Mutating a nanobody against HypA

The target is the hydrogenase maturation factor HypA from Suipraeoptans intestinalis: MHELGIVFEIVKKLDEVVRQSGIDPSEIAEILLELGEASTIVPKYLKECWPAATDGTEFEHVEMEIQVVTATVRCKQCGKVYEYLNQGKVCPGCGSEACSIVTGREFYLKEIHLFYEEEEV

The starting nanobody, numbered sequentially along its chain, is: EVQLVESGGGLVQPGGSLRLSCAASGRTFSLHDMAWFRQAPGQEREFVAGISGLDGKTLYADSVRGRFTNSRDNSKNTLYLQMNSLRAEDTAVYYCAALRYIPIFFTDNPESYDYWGQGTLVTVSS

This is the structural model for those sequences.
């Protein structure tokens, strides 16, 4: 299942950040991911898979938190930015269905939170 | 404060070469994805080339693959774009961009990028 592959990729990136920045893995309380709602990734399933990637590693104790980002698009005709997942996928300013995504496809390691302080990556 | 400053643009004949530089300051981007975008008059910004921060893998738009080479010197916090076999359709303002956060997967969407340079003009003309 692809969520399992995704959580292994997250551990790989966390490990590289830790090595490059000198963070002590034992001091990490949680990681904060930023995830766009227009993605196919389901936060619940991602969190359920997380222990499979961290078990037996220096990150076994690390919690995963997810901040969801609203999907917004820009109208290609008039440039208005509007929320996409509401009913009626048309620009409220001009009625065009032509749009490009602005937010809602994010998938970032946003922050690493330590037991005593927060550190932005 | 974070700044990206492009340089190396100019006027060049078709078939010529240019090398663009993007000097980053205010923080290091060694673990972050960086990319080149370009914009011709009346068009949207389009992805040209990117480099992944963690493994250094480079990605290219189909229109430039084989002609452009993206690279990074982390000791200088600088991104480069070597542009060869230039064509008239490569005429554009070229922008360097970087992400604030570490992406799980690379993105070629300009709306995703947090930091932008002011751009450098490349003109390919006889």
């Amino acid at each position: 299942m692809h969520e399992l592959g995704i959580v292994f990729e997250i551990v790989k990136k966390l490990d590289e950040v830790v090595r490059q920045s000198g963070i002590d893995p034992s001091e990490i309380a949680e990681i904060l991911l930023e995830l766009g709602e227009a993605s196919t990734i389901v936060p619940k399933y991602l969190k359920e898979c997380w222990p499979a990637a961290t078990d037996g590693t220096e990150f076994e104790h690390v919690e995963m938190e997810i901040q969801v980002v609203t999907a917004t698009v820009r109208c290609k005709q008039c440039g208005k930015v509007y929320e996409y997942l509401n009913q009626g996928k048309v620009c409220p300013g001009c009625g065009s269905e032509a749009c490009s995504i602005v937010t809602g496809r994010e998938f970032y390691l946003k922050e690493i939170h330590l037991f005593y302080e927060e550190e932005e990556v | 404060e974070v700044q990206l400053v492009e340089s190396g643009g100019g006027l060049v004949q078709p078939g010529g070469s240019l090398r663009l530089s993007c000097a980053a300051s205010g923080r290091t981007f060694s673990l972050h994805d960086m990319a080149w975008f370009r914009q011709a008059p009346g068009q949207e910004r389009e992805f040209v080339a990117g480099i992944s921060g963690l493994d250094g893998k480079t990605l290219y738009a189909d229109s430039v693959r084989g002609r452009f080479t993206n690279s990074r010197d982390n000791s200088k916090n600088t991104l480069y774009l070597q542009m060869n076999s230039l064509r008239a359709e490569d005429t554009a303002v070229y922008y360097c961009a970087a992400l604030r956060y570490i992406p799980i997967f690379f993105t070629d969407n300009p709306e995703s990028y947090d930091y932008w340079g002011q751009g450098t003009l490349v003109t390919v003309s006889s």

All structures and binding outcomes here come from computer prediction, and none has been measured.

The first variant is I104->A, in the nanobody's CDR3. Predicted affinity falls sharply relative to the parent, the design that each variant is built from and compared with. I104 rests against target I10, F107 and Y108 and forms a backbone hydrogen bond with F107. Alanine leaves the model unable to place the nanobody reliably, probably because a methyl group cannot fill this hydrophobic site. The starting design remains the parent.

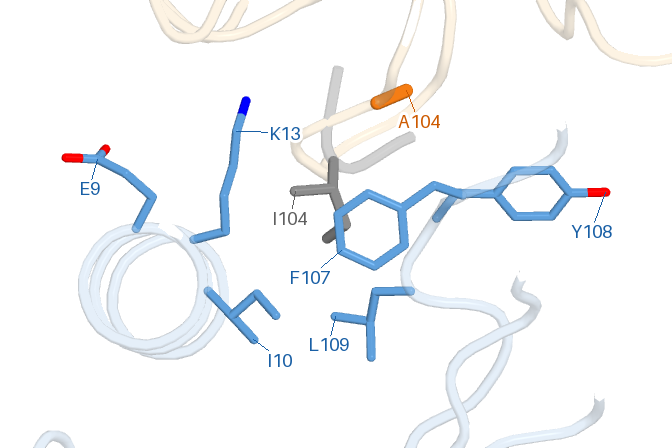
I104->A is shown near target I10, F107 and Y108, with the old side chain gray, the new one orange and target residues blue. Here and below, any dashes link polar atoms that lie close in one sampled model; the text counts only contacts that most of the models share.

With R27->L/L31->H/I104->M, predicted affinity is about the same, so the parent stays. In CDR1, L27 loses arginine's hydrogen bond to the backbone of target V121, while H31 stays against target Q20 and adds a hydrogen bond to S21. M104 keeps the backbone bond and lies against target I10, K13, F107 and L109, suggesting that a flexible hydrophobic chain can stand in for isoleucine.

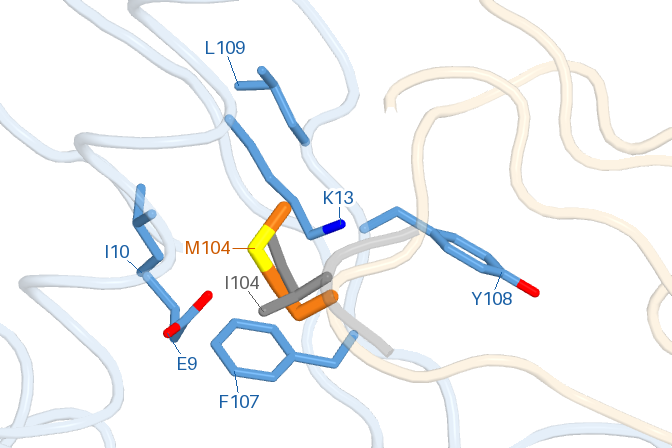
I104->M is shown with target I10, K13, F107 and L109.

L54->F/I104->S/F105->H brings a large decrease in predicted affinity. In the parent, L54 of CDR2 leans on target K13 and E16, and F105 covers target I6 and F107. No dependable complex emerges. Making two neighboring hydrophobic CDR3 residues polar is a likely cause, though the mutations cannot be separated.

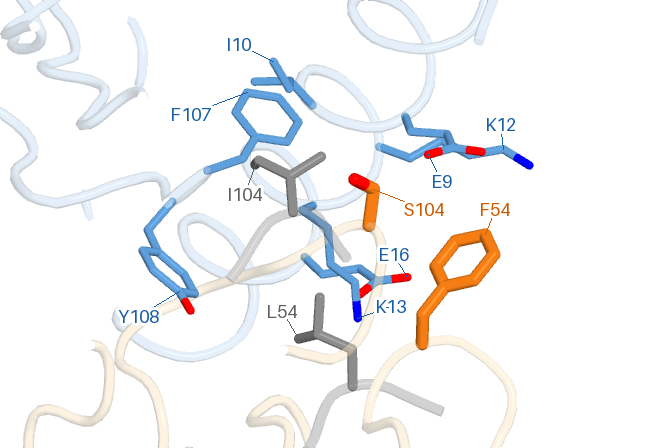
I104->S and L54->F are shown with target I10, K13, E16 and F107.

R27->F/L31->S/Y101->H leaves predicted affinity essentially unchanged and is not kept. Both CDR1 positions lose their contacts. The smaller ring of H101 in CDR3 still meets target Y108 but no longer reaches K110 or E120, while nanobody L99 settles against Y108. The lost contacts appear dispensable, or are offset by new ones.

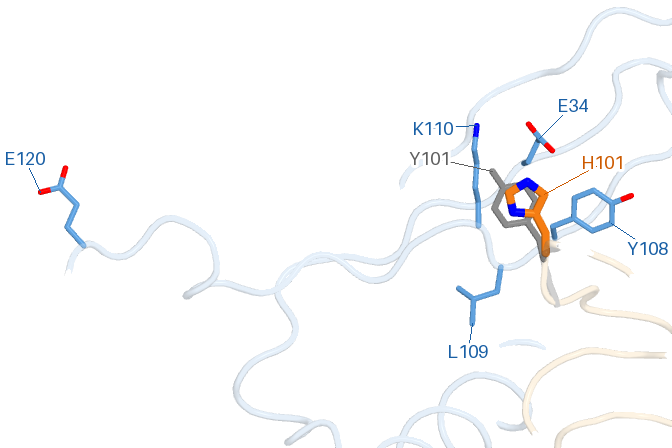
Y101->H is shown with target Y108, K110 and E120.

For I104->E/N109->I/E111->L, all in CDR3, predicted affinity drops steeply. Nanobody N109 only grazes target I101, but E111 forms a salt bridge with target R74 and contacts V102. The variant, whose placement is uncertain, removes that pairing and puts a charge in the hydrophobic site of I104. Either could be costly.

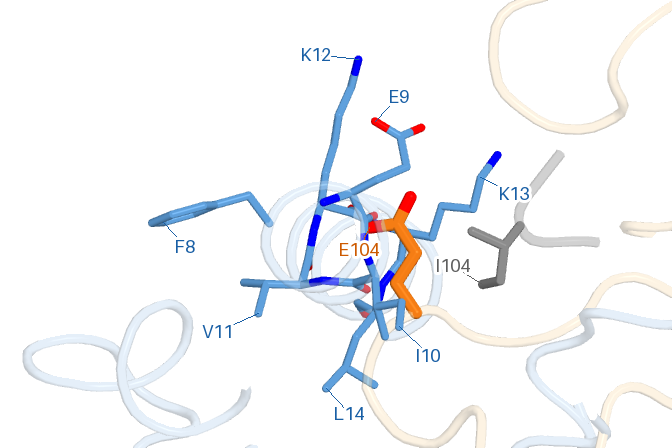
I104->E, overlaid on the parent's pose, is shown with target E9, I10 and K13.

I104->Y alone decreases predicted affinity greatly, and the model finds no convincing binding mode. Tyrosine is probably too bulky and rigid for the space beside target I10 and F107. Together with alanine, it suggests that this site limits size in both directions.

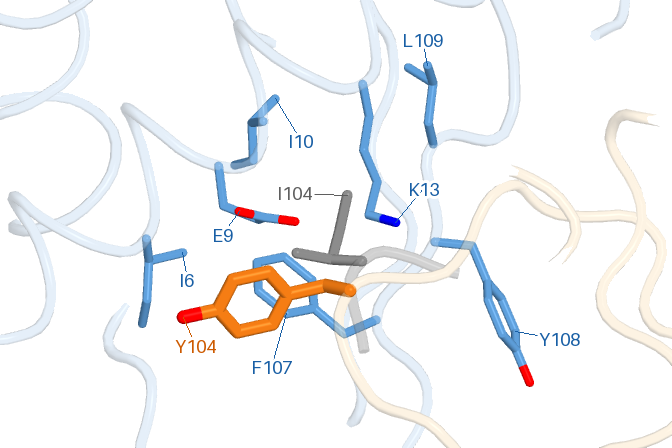
I104->Y, overlaid on the parent's pose, is shown with target I10, F107 and Y108.

Next comes F105->H/E111->R/S112->T, and predicted affinity is much lower. Histidine offers target I6 and F107 a more polar ring, and arginine puts a positive charge where glutamate pairs with target R74. Nanobody S112, also in CDR3, only brushes target Y108, so the other two mutations are likelier culprits, though no reliable structure confirms this.

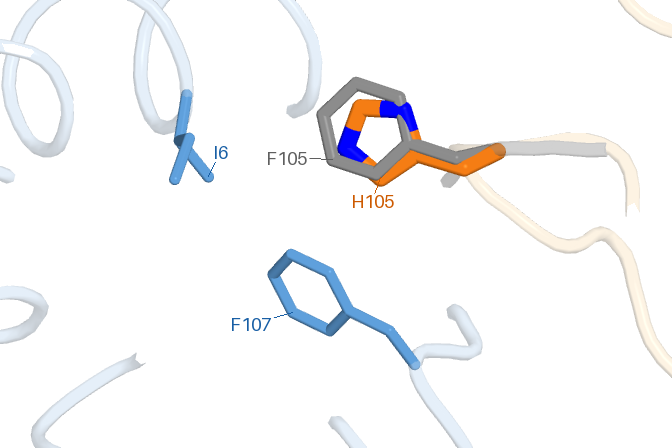
F105->H, overlaid on the parent's pose, is shown with target I6 and F107.

H32->Y/K57->S/R100->K makes no real difference to predicted affinity, and the parent is retained. In CDR1, Y32 loses histidine's hydrogen bond to the backbone of target V121. In CDR3, K100 loses arginine's salt bridge to target E120. Position 57 in CDR2 has no stable contact either way. These polar bonds to the target's tail seem to contribute little.

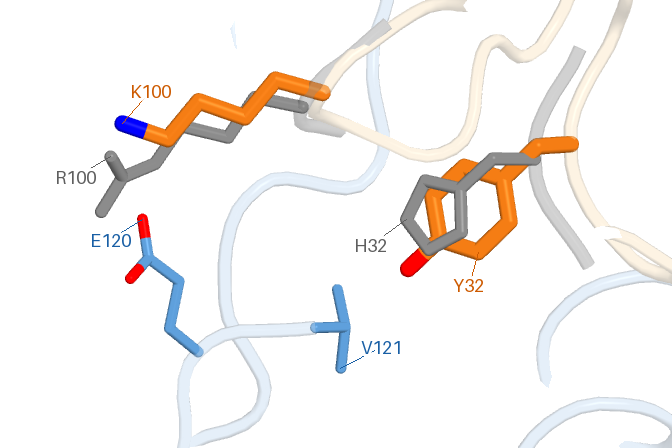
R100->K and H32->Y are shown with target E120 and V121.

The CDR3 variant L99->Q/F105->R/E111->D sharply decreases predicted affinity and yields no trustworthy pose. L99 has only a slight contact with target Y108 to lose. Arginine, however, brings charge to the nonpolar patch of target I6 and F107, and aspartate, although still acidic, may be too short to reach target R74.

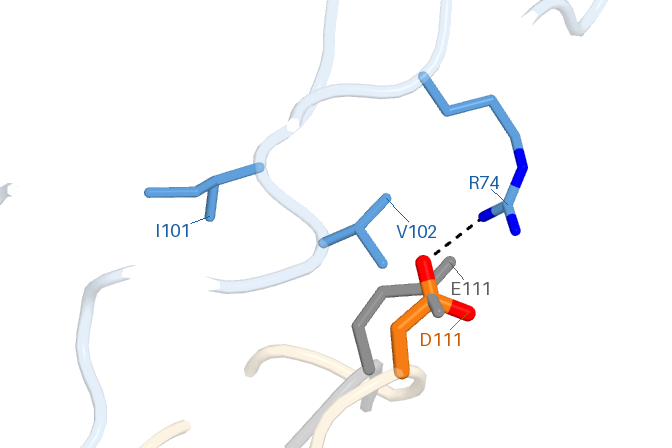
E111->D is shown with target R74, I101 and V102.

The single CDR3 mutation I102->R causes a large decrease in predicted affinity. Nanobody I102 makes a backbone hydrogen bond with target L109 and touches V121. The variant cannot be positioned with confidence, perhaps because a long, positive side chain fits poorly near target K13 and V17.

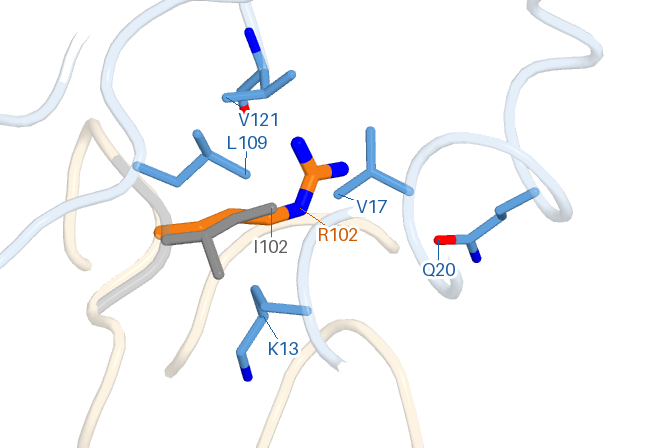
I102->R is shown with target K13, V17, L109 and V121.

With L99->Y/F105->N/S112->N, predicted affinity again decreases steeply, and the pose is unresolved. Two mutations alter light contacts with target Y108, while asparagine removes the ring covering target I6 and F107. Each F105 replacement so far accompanies a large loss, which implicates the ring without isolating it.

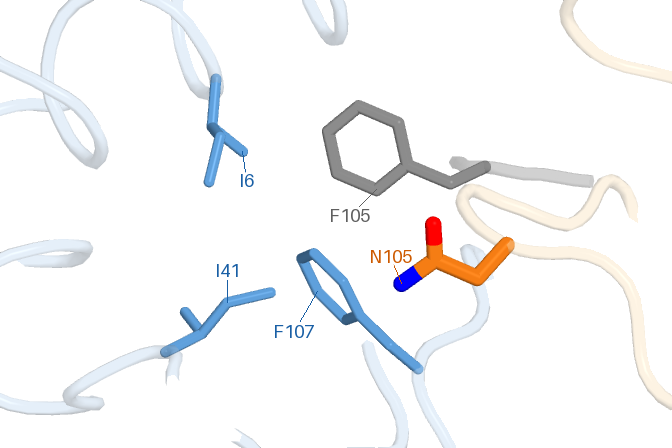
F105->N is shown with target I6 and F107.

L31->Y/L99->F/E111->K also gives far lower predicted affinity, with no settled complex. Aromatic rings replace the leucines beside target Q20 and Y108, and lysine reverses the charge facing target R74. Repulsion is a plausible explanation, but crowding by the rings is possible too.

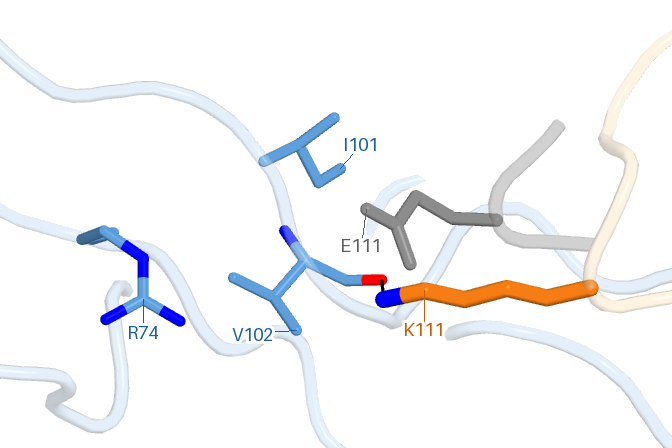
E111->K is shown with target R74, I101 and V102.

I102->S/N109->Y/S112->L increases predicted affinity and becomes the new parent. S102 keeps the backbone bond to target L109 but gives up the contact with V121. Y109 now lies against target R105, and L112 against R105 and E106, plausibly covering the nonpolar stems of these charged side chains. Nanobody E111 switches its salt bridge from target R74 to R105, and framework residue E44 gains one with target K76.

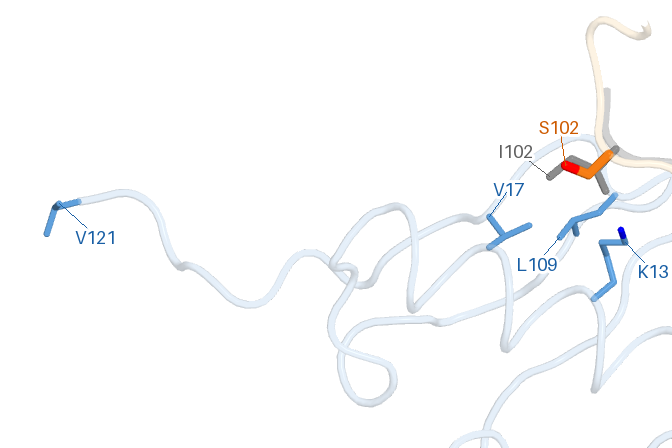
I102->S is shown with target K13, V17, L109 and V121.

On this parent, S30->L/D55->L/S102->G lowers predicted affinity substantially. S30 in CDR1 only skims target Q20, and D55 in CDR2 sits near the like charge of target E16, so their old contacts do not explain the loss. Glycine may loosen the backbone that bonds to target L109, but the pose is too uncertain to tell.

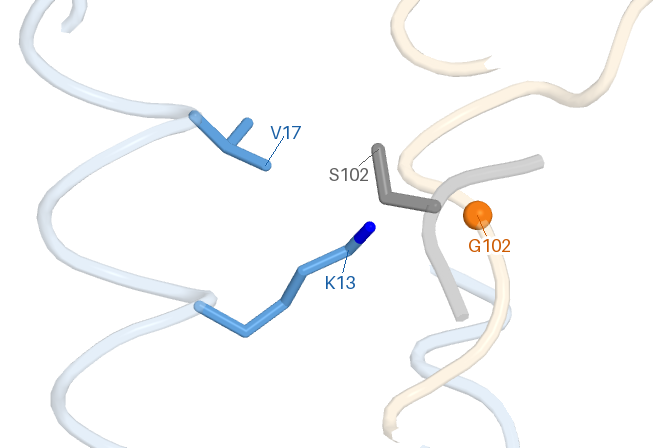
S102->G is shown with target K13 and V17.

E111->V by itself produces a large decrease in predicted affinity and an unreliable pose. The parent's glutamate contacts target I101 and pairs with R105. Valine is shorter and uncharged, so this is the clearest evidence that a long acidic side chain matters here.

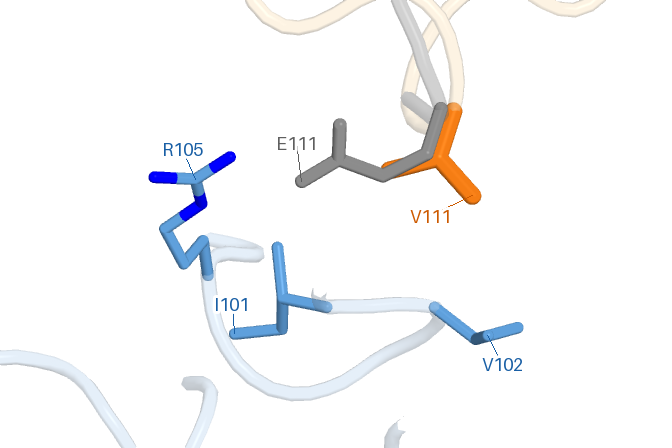
E111->V, overlaid on the parent's pose, is shown with target I101, V102 and R105.

S102->I restores the original residue, and predicted affinity increases, making this variant the parent. Isoleucine keeps the backbone bond to target L109 and adds hydrophobic contacts with V17 and V121. The earlier gain therefore probably comes from Y109, L112 or both, in spite of the serine.

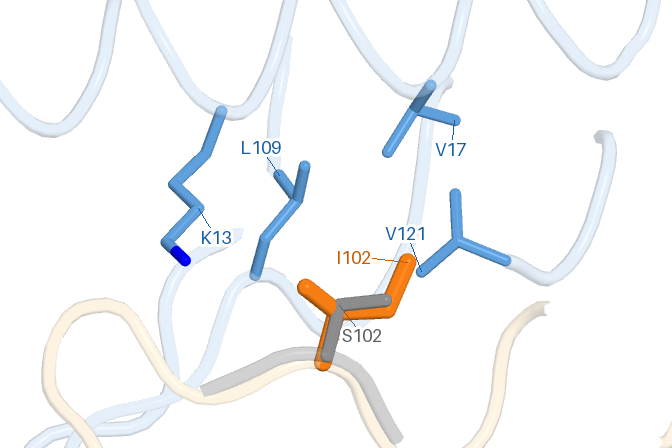
S102->I is shown with target K13, V17, L109 and V121.

For S52->N/I104->L/E111->L, predicted affinity decreases heavily and no clear pose remains. S52 in CDR2 makes only glancing contact with target K13, whereas I104 now nestles among target E9, I10, F107, Y108 and L109. Losing the E111 salt bridge could account for the result, so leucine at 104 cannot be judged separately.

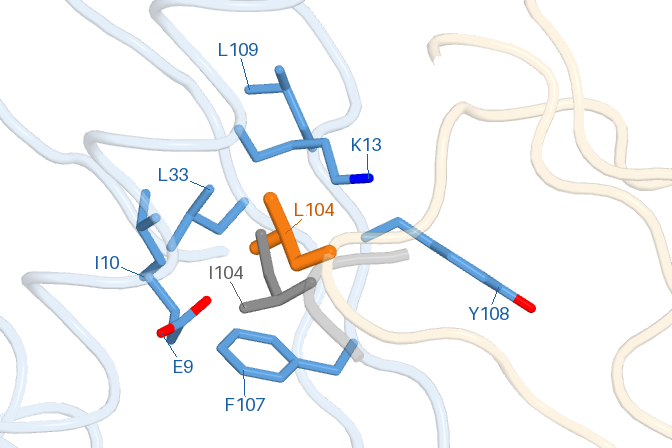
I104->L is shown with target E9, I10, F107, Y108 and L109.

L31->I/G53->D/I102->L increases predicted affinity and is adopted. I31 loses the contact with target Q20, and position 53 in CDR2 makes no lasting contact before or after. L102 retains the backbone bond and the contact with target V121, and trades V17 for K13. Leucine may fit better along that lysine's stem, but the contacts do not establish which mutation helps.

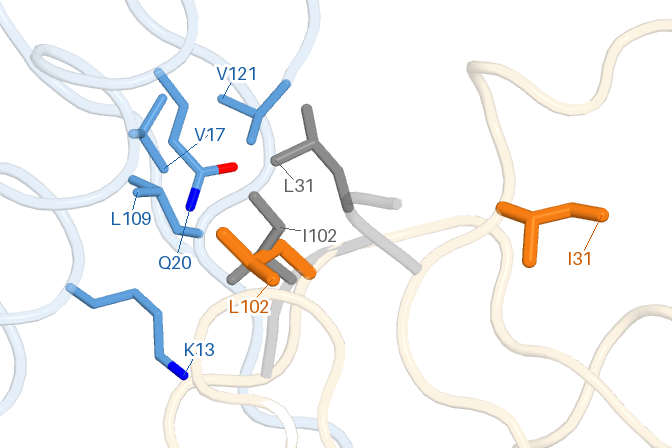
I102->L and L31->I are shown with target K13, V17, Q20, L109 and V121.

This is the best design overall. It carries L31->I/G53->D/I102->L/N109->Y/S112->L, with a confidently modelled interface and much higher predicted affinity than the start.

Its sequence is: EVQLVESGGGLVQPGGSLRLSCAASGRTFSIHDMAWFRQAPGQEREFVAGISDLDGKTLYADSVRGRFTNSRDNSKNTLYLQMNSLRAEDTAVYYCAALRYLPIFFTDYPELYDYWGQGTLVTVSS

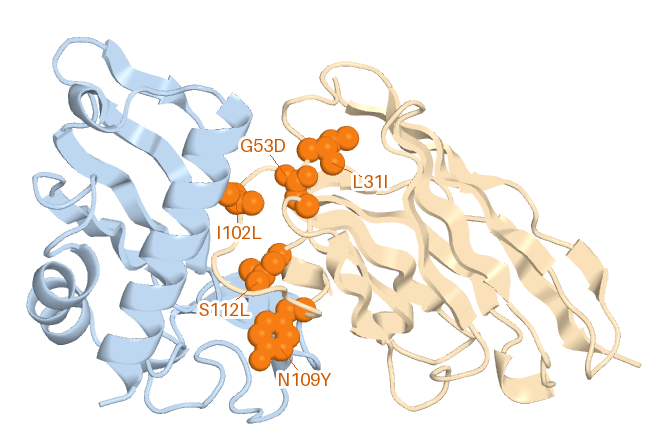
The final complex is shown with the target pale blue, the nanobody pale orange and the side chains that differ from the start as orange spheres.

Against HypA, the predictions favor a CDR3 that forms backbone hydrogen bonds with target F107 and L109 and fills the space between that strand and the neighboring helix with hydrophobic side chains. At nanobody position 104 they favor a medium-sized nonpolar residue, isoleucine or possibly methionine. Position 102 suits leucine or isoleucine, and 105 appears to need phenylalanine over target I6 and F107, although it is never changed alone.

Around target R105, the predictions favor glutamate at nanobody position 111, flanked by tyrosine at 109 and leucine at 112. The CDR1 contacts and the salt bridge to target E120 look more tolerant of change. The mutations to avoid are those that make 104 much smaller or bulkier, put arginine at 102 or remove the acid at 111, and probably those that make 104 or 105 polar.